# A nanobody against the exonuclease RecJ

RecJ is a bacterial exonuclease that degrades single-stranded DNA. The target chain used here may represent just one domain of it.

Target sequence: MTLQMLHKEYRVDKTRIGFIKFIFEAYEGIAVVTTLDARTGHVRFAIAPDQVEEAFQIIADLKKDVEFHAL

The site is mostly helical. One stretch of the target presents R16, G18, F19, F22, I23 and A26, and another presents E54, Q57, I58, D61, L62 and D65. Loops add Y27, E28, I30 and Q51. The surface thus combines aromatic and aliphatic side chains with a row of acidic ones.

Starting nanobody: QVQLQESGGGLVQAGGSLRLSCAASGTIFSINVVGWYRQAPGKERELVASIASSGSTLYADSVKGRFTISRDNAKNTVYLQMNSLKPEDTAVYYCAVYLLSRRGGATFRTYWGQGTQVTVSS

This is the structural model for those sequences.
Amino acid sequence: MTLQMLHKEYRVDKTRIGFIKFIFEAYEGIAVVTTLDARTGHVRFAIAPDQVEEAFQIIADLKKDVEFHAL
Amino acid sequence: QVQLQESGGGLVQAGGSLRLSCAASGTIFSINVVGWYRQAPGKERELVASIASSGSTLYADSVKGRFTISRDNAKNTVYLQMNSLKPEDTAVYYCAVYLLSRRGGATFRTYWGQGTQVTVSS
């Protein structure tokens, strides 16, 4: 049985990409954040399938301070 | 509950230095990231610096080379050393802690202090 990562993409304020990555790097094992296009703020979250609740809780809290537009 | 107490703010002349402290207390199981933010009147709050438990740091471009964030885990305290202060650094400075809790399901929450005023006169 193969566990697959859940992919979610957003457009975020490009000046906050570094902070978003910093948070998810500090809370290892939840999601990997990849910058797909730094100019537009396009990022992809690769979320561990057993950490989906945690990942969305982090994103929901960050949304209070950082704008996220689902793509 | 997490409670944060900022201290070390005040009035200082341009070119001077201040050291801010953020002491955390309450129900703390793991604080992995602490950040300093600032907000000047009529402006949006901005991240100034952050530090992870690994020791990794992130700085706003406007403060690089002048500000240093550090932590003392024995005291549950994070510091912001601010050197070469400029009038544009005038703001209320807030600390924030980012806490992931898995007790009874996952919750992630940012806790904010009440802020400390920094005023830099020319």

Residues are numbered sequentially along each chain, without an antibody numbering scheme. All structures and outcomes described here are computed, and none comes from an experiment.

At the start, nanobody V33, L47, S50, A52, L58 and Y98 cover the target's F19, F22 and I23, while nanobody N32 meets target A26 and Y27. CDR3 extends past target Y27 to the acidic helix. Each step makes replacements in the nanobody, starting from the best design so far, and is compared with that design.

## The CDR loops

Step 1 combines L100V and F108R in CDR3, and predicted binding is greatly reduced. Originally, nanobody L100 rests on target Y27, and F108 lies against target Y27, Q57, I58 and D61. The variant has no reliable modelled pose. Shortening one hydrophobic side chain and replacing the other with a charged one probably undermines this packing, though their shares cannot be separated.

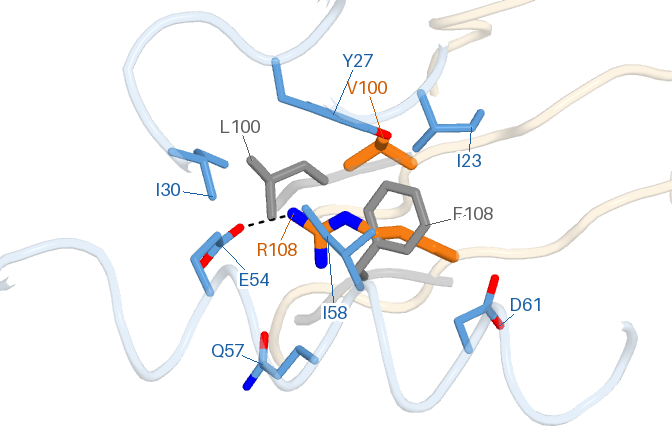
F108R and L100V near target Y27, Q57, I58 and D61, with old side chains in gray, new ones in orange and target residues in blue. Dashes in these pictures mark polar contacts in a single prediction; the text counts only contacts that most of the models share.

Step 2 makes N32F in CDR1 with S50T and S56F in CDR2. Predicted binding is much weaker. Nanobody N32 hydrogen-bonds to the backbone of target A26 and packs against A26 and Y27, whereas phenylalanine cannot make that bond and only grazes Y27. Nanobody T50 still meets target F22, and F56 skims it as serine does. The salt bridge from nanobody R102 to target E54 also disappears, so the added bulk seems to cost polar contacts without providing packing.

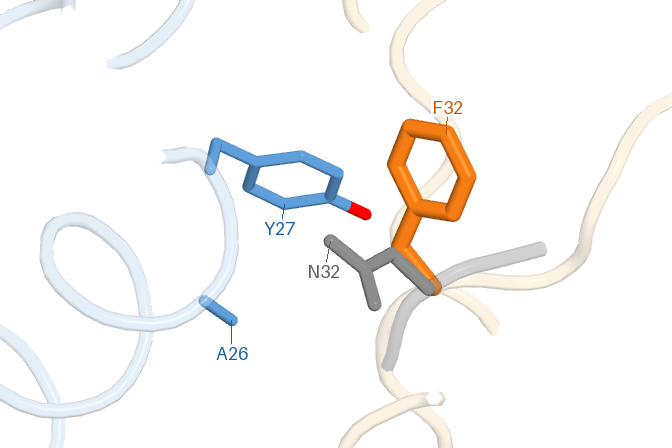
N32F beside target A26 and Y27.

With G55D in CDR2 and S101R in CDR3, step 3 leaves predicted binding essentially unchanged. Neither position touches the target consistently, before or after, which may be why the new charges matter so little. The starting nanobody remains the best design so far.

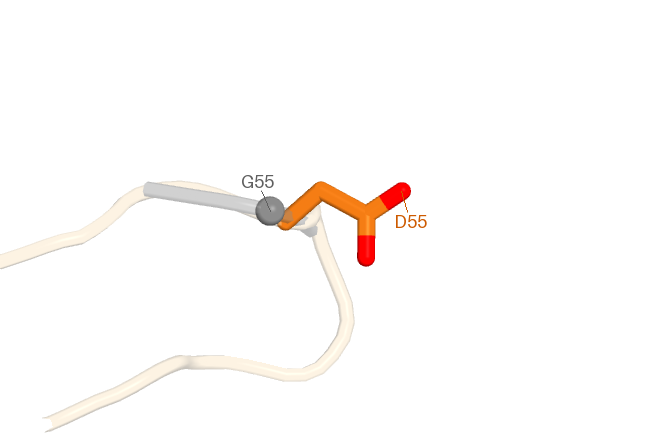
G55D, with no target residue close enough to be drawn.

Step 4 pairs L99E with A106S in CDR3 and is predicted to improve binding. Nanobody A106 simply rests against target E53 and E54, while serine keeps the E54 contact and adds a hydrogen bond to it. A small hydroxyl plausibly suits this acidic neighbour. Position 99 only brushes target Y27 in either form. Elsewhere, nanobody N32 gains a hydrogen bond to target Y27, and R102 loses its bond to target Q51. Both replacements are carried forward.

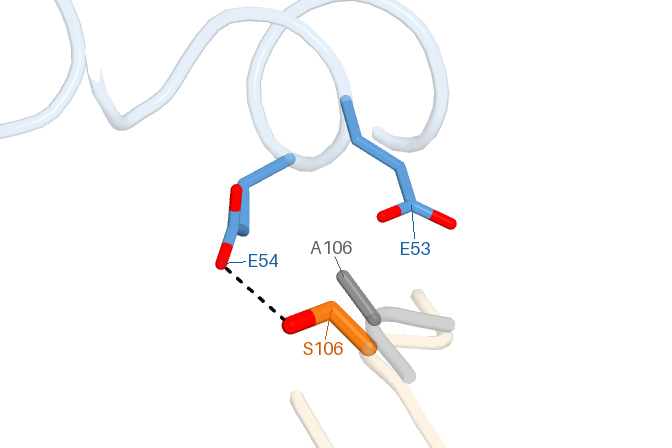
A106S next to target E53 and E54.

## Around target E54 and F22

In step 5, S50N and S106R reduce predicted binding. Nanobody R106 exchanges serine's hydrogen bond with target E54 for a salt bridge and adds a backbone hydrogen bond with target Q57. N50 stays against target F22. However, nanobody L47 loses its packing on target F19, and F108 loses target Q57. The larger side chains may shift the fit enough to outweigh an attractive charge pair.

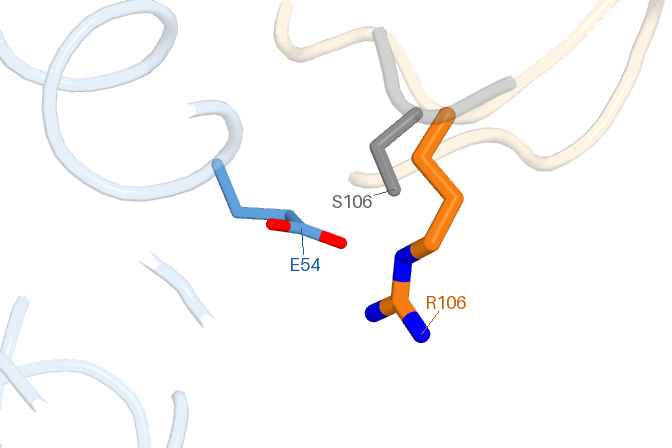
S106R beside target E54.

Step 6 introduces S106H and F108N, and predicted binding is far weaker. No dependable pose emerges. Histidine replaces the hydroxyl bonded to target E54, and asparagine offers little of the broad nonpolar face that nanobody F108 presents to target Y27 and I58. Either could contribute.

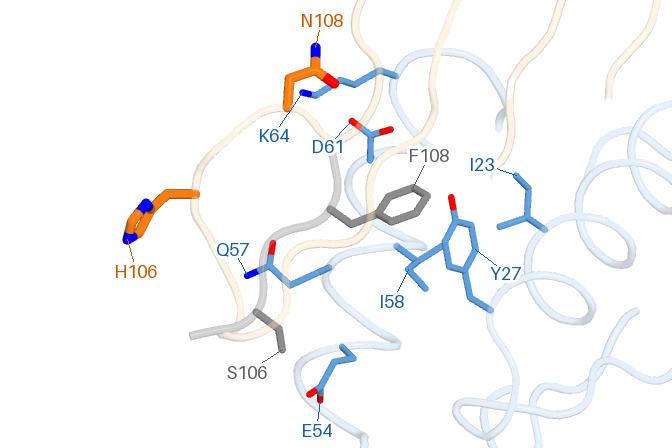
F108N and S106H overlaid on the earlier design's pose, near target Y27, E54, Q57, I58 and D61.

Step 7 brings together S56R, L58F and S106A, which are predicted to impair binding. Nanobody R56 forms a new salt bridge with target E25, and F58 extends leucine's coverage of target F19 and F22 to G18. Nanobody R102 also regains its bond to target Q51. Against this, A106 returns to simple packing on target E53 and E54, without the hydrogen bond. That loss may matter, or the extra CDR2 bulk may fit less well than its contacts suggest.

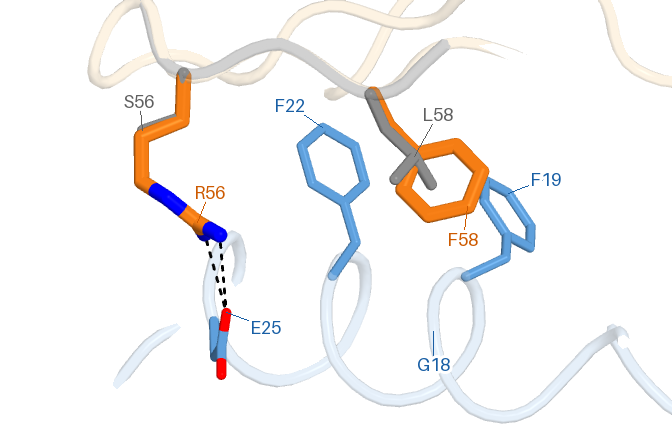
L58F and S56R near target G18, F19, F22 and E25.

## The hydrophobic centre

For L58D and Y98V in step 8, predicted binding is sharply reduced. Nanobody L58 normally covers target F19 and F22, while Y98 packs against target F19 and I23 and makes a backbone hydrogen bond with target Y27. The variant cannot be placed with confidence. A carboxylate beside aromatic rings and a much shorter residue at 98 both seem poorly suited to this nonpolar patch.

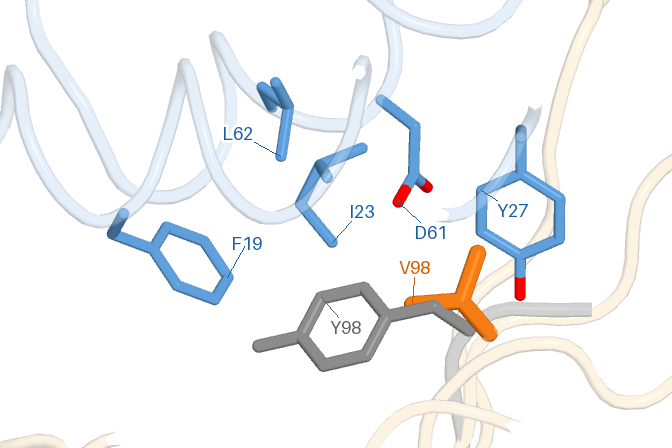
Y98V overlaid on the earlier design's pose, among target F19, I23, Y27, D61 and L62.

Step 9 tries A52I with Y98D. Predicted binding is again much weaker, and the pose is uncertain. Nanobody A52 sits against target F22, where isoleucine may be too large. Aspartate at 98 removes the ring that covers target F19 and I23 and would bring negative charge toward target D61.

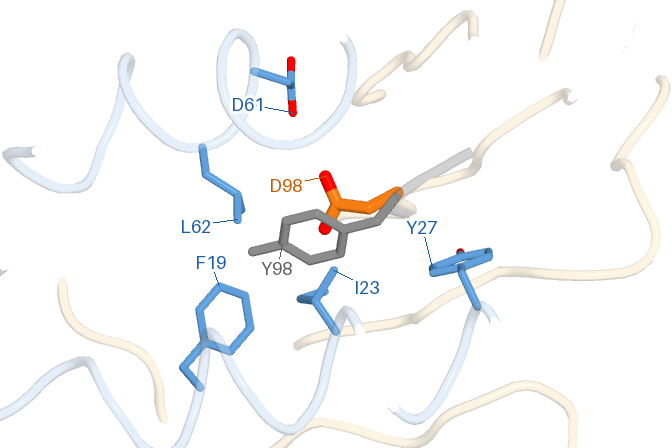
Y98D overlaid on the earlier design's pose, near target F19, I23, Y27, D61 and L62.

After F29L, L100F and R103G in step 10, predicted binding is improved. Nanobody L100 packs only against target Y27, but phenylalanine reaches target I30 and E54 as well. Nanobody Y98 also picks up target L62, and framework Y37 gains a hydrogen bond to target R16. Positions 29 and 103 have no consistent target contact in either form, so the larger ring is the likeliest cause, although indirect effects remain possible. All three replacements are kept.

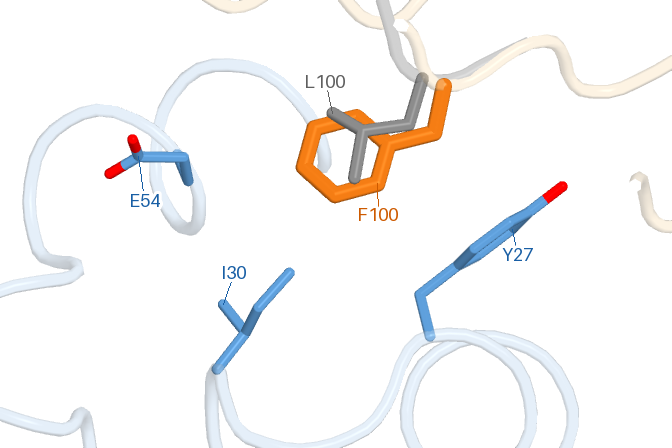
L100F against target Y27, I30 and E54.

Step 11, with S56I and F108H, is predicted to impair binding severely. Nanobody S56 only skims target F22, whereas F108 spans target Y27, Q57, I58 and D61. There is no trustworthy pose from which to read new contacts. Histidine retains a ring, but it may be too small and polar to stand in for phenylalanine.

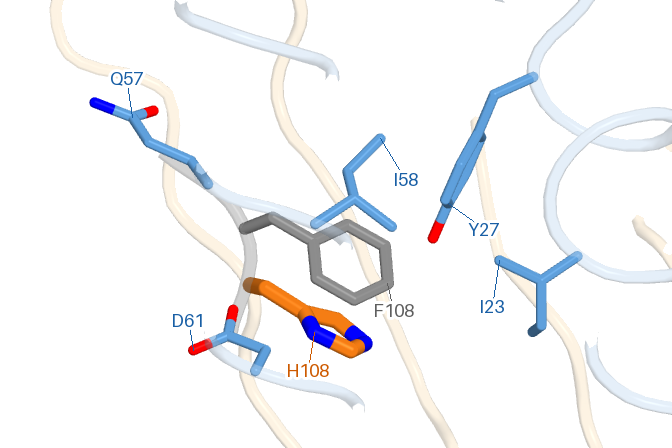
F108H near target I23, Y27, Q57, I58 and D61.

A52Y and Y98A follow in step 12, and predicted binding is far weaker. The model finds no convincing arrangement for the complex. Alanine at 98 would leave a gap over target F19, I23 and L62, while tyrosine at 52 may crowd target F22. Like the earlier changes at 98, this one has a partner, so its own effect is not isolated.

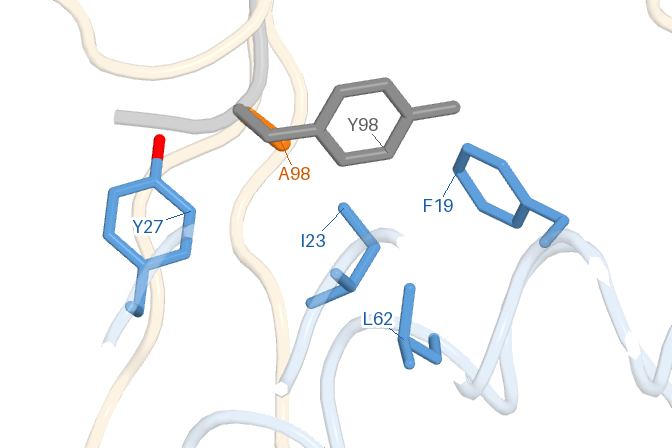
Y98A overlaid on the earlier design's pose, facing target F19, I23, Y27 and L62.

## The flanks of target Y27 and the acidic helix

Step 13 combines L58D and F100L, and predicted binding is reduced. Nanobody D58 keeps contact with target F22 but loses F19. Leucine at 100 keeps target Y27 but loses I30 and E54. Thinner packing at both places probably explains the result. The complex still has a defined pose with D58, which suggests that Y98V contributes to the outcome of step 8, though the parent design differs.

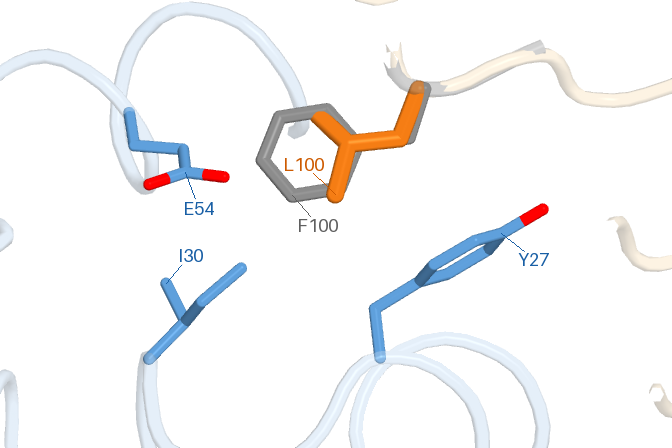
F100L beside target Y27, I30 and E54.

In step 14, N32Y, R102V and T107H give weaker predicted binding. Nanobody Y32 packs against target Y27 in place of asparagine's hydrogen bond. R102 is bonded to target Q51 in the best design so far, and valine makes no lasting contact. Position 107 only grazes target Q57 either way. Nanobody F108 gains packing on target I23, but this apparently does not make up for the lost polar bonds.

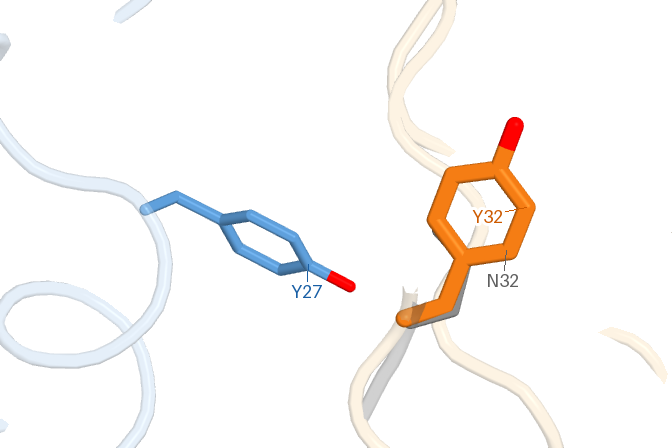
N32Y next to target Y27.

Step 15 makes Y98W, R102Q and F108I. Predicted binding is greatly reduced, and no reliable pose is found. Tryptophan may be too bulky for the space nanobody Y98 fills among target F19, I23 and L62. Isoleucine lacks the flat ring of F108, and glutamine shortens the side chain that reaches target Q51. Keeping aromatic character at 98 and hydrophobicity at 108 is not enough in this combination.

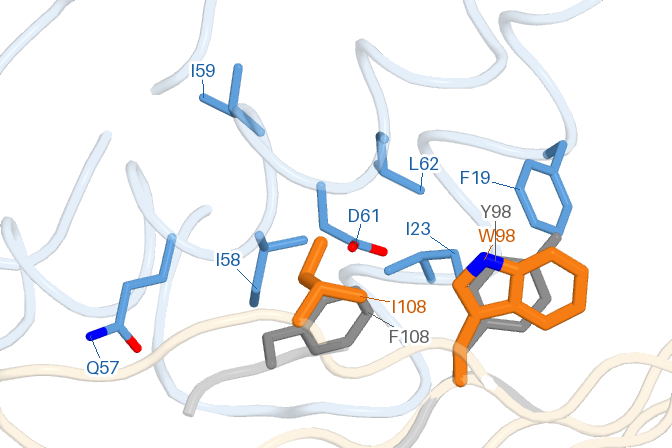
Y98W and F108I overlaid on the earlier design's pose, near target F19, I23, Q57, I58, D61 and L62.

With L58F and F100L in step 16, predicted binding is much weaker. Nanobody F58 adds target G18 to its contacts with F19 and F22, while L100 retains only target Y27. Farther away, nanobody Y37 loses its bond to target R16, Y98 loses target L62, and T110 loses its backbone bond with target D61. Step 13 shares F100L and fares less badly, so phenylalanine at 58 appears more disruptive than aspartate here, perhaps because its bulk shifts the nanobody.

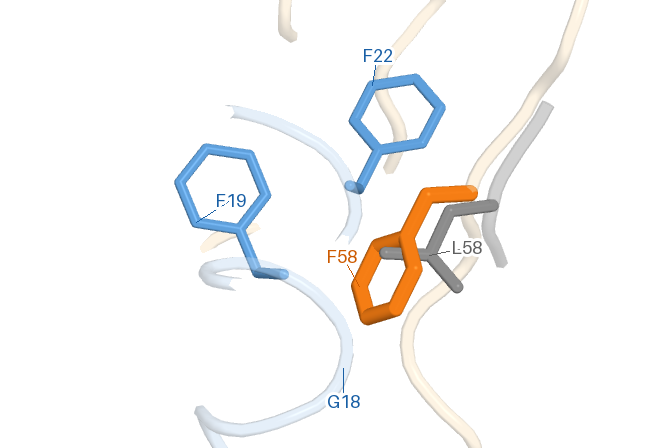
L58F against target G18, F19 and F22.

Step 17 pairs F108I with T110F and is predicted to impair binding heavily. Nanobody T110 hydrogen-bonds to target D61 through both side chain and backbone, and phenylalanine lacks the hydroxyl. Isoleucine removes the neighbouring ring that lies on target Y27 and I58. The variant's placement is uncertain, so these explanations rest on the earlier pose.

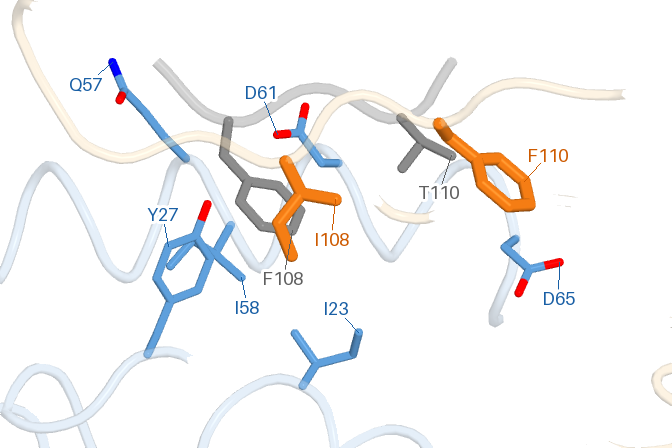
F108I and T110F near target Y27, Q57, I58, D61 and D65.

## The whole interface

The best design overall comes from step 10 and carries F29L, L99E, L100F, R103G and A106S. Its predicted binding is far stronger than that of the starting nanobody, and its interface is modelled with confidence.

Final nanobody: QVQLQESGGGLVQAGGSLRLSCAASGTILSINVVGWYRQAPGKERELVASIASSGSTLYADSVKGRFTISRDNAKNTVYLQMNSLKPEDTAVYYCAVYEFSRGGGSTFRTYWGQGTQVTVSS

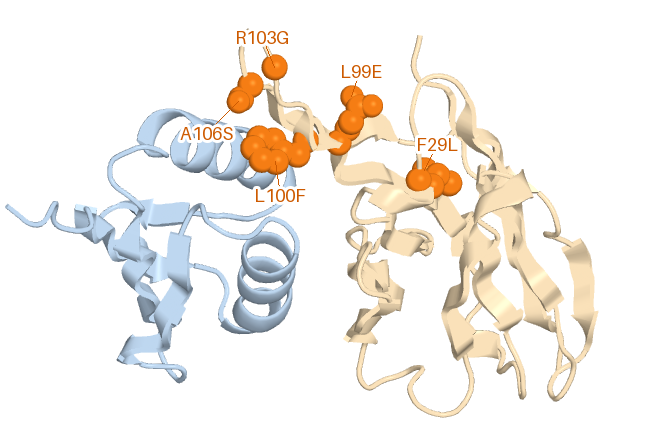
The final complex, with the target in pale blue, the nanobody in pale orange and side chains that differ from the start as orange spheres.

The predictions favor an aromatic core in CDR3: Y98 over target F19, I23 and L62, F100 over target Y27 and I30, and F108 across target Y27, Q57, I58 and D61. Every variant that changes 98 or 108 loses a reliable pose, although each also carries other replacements. Over target F19 and F22, the favored nanobody residues are small or aliphatic: V33, L47, S50, A52 and L58.

Around this core, the predictions favor polar side chains matched to nearby partners. Nanobody N32 bonds to target Y27, R102 to target Q51, S106 to target E54, and T110 to target D61. In the framework, Y37 bonds to target R16 and R45 forms a salt bridge with target D65.

The changes to avoid, by these predictions, are replacing the rings at nanobody positions 98 and 108, shrinking 100, adding bulk at 32, 50, 52 or 58, placing an acid at 58, and removing the polar groups at the rim. Variants with new salt bridges from 56 or 106 are also predicted to bind more weakly, so this target appears to favor a close fit over added charge.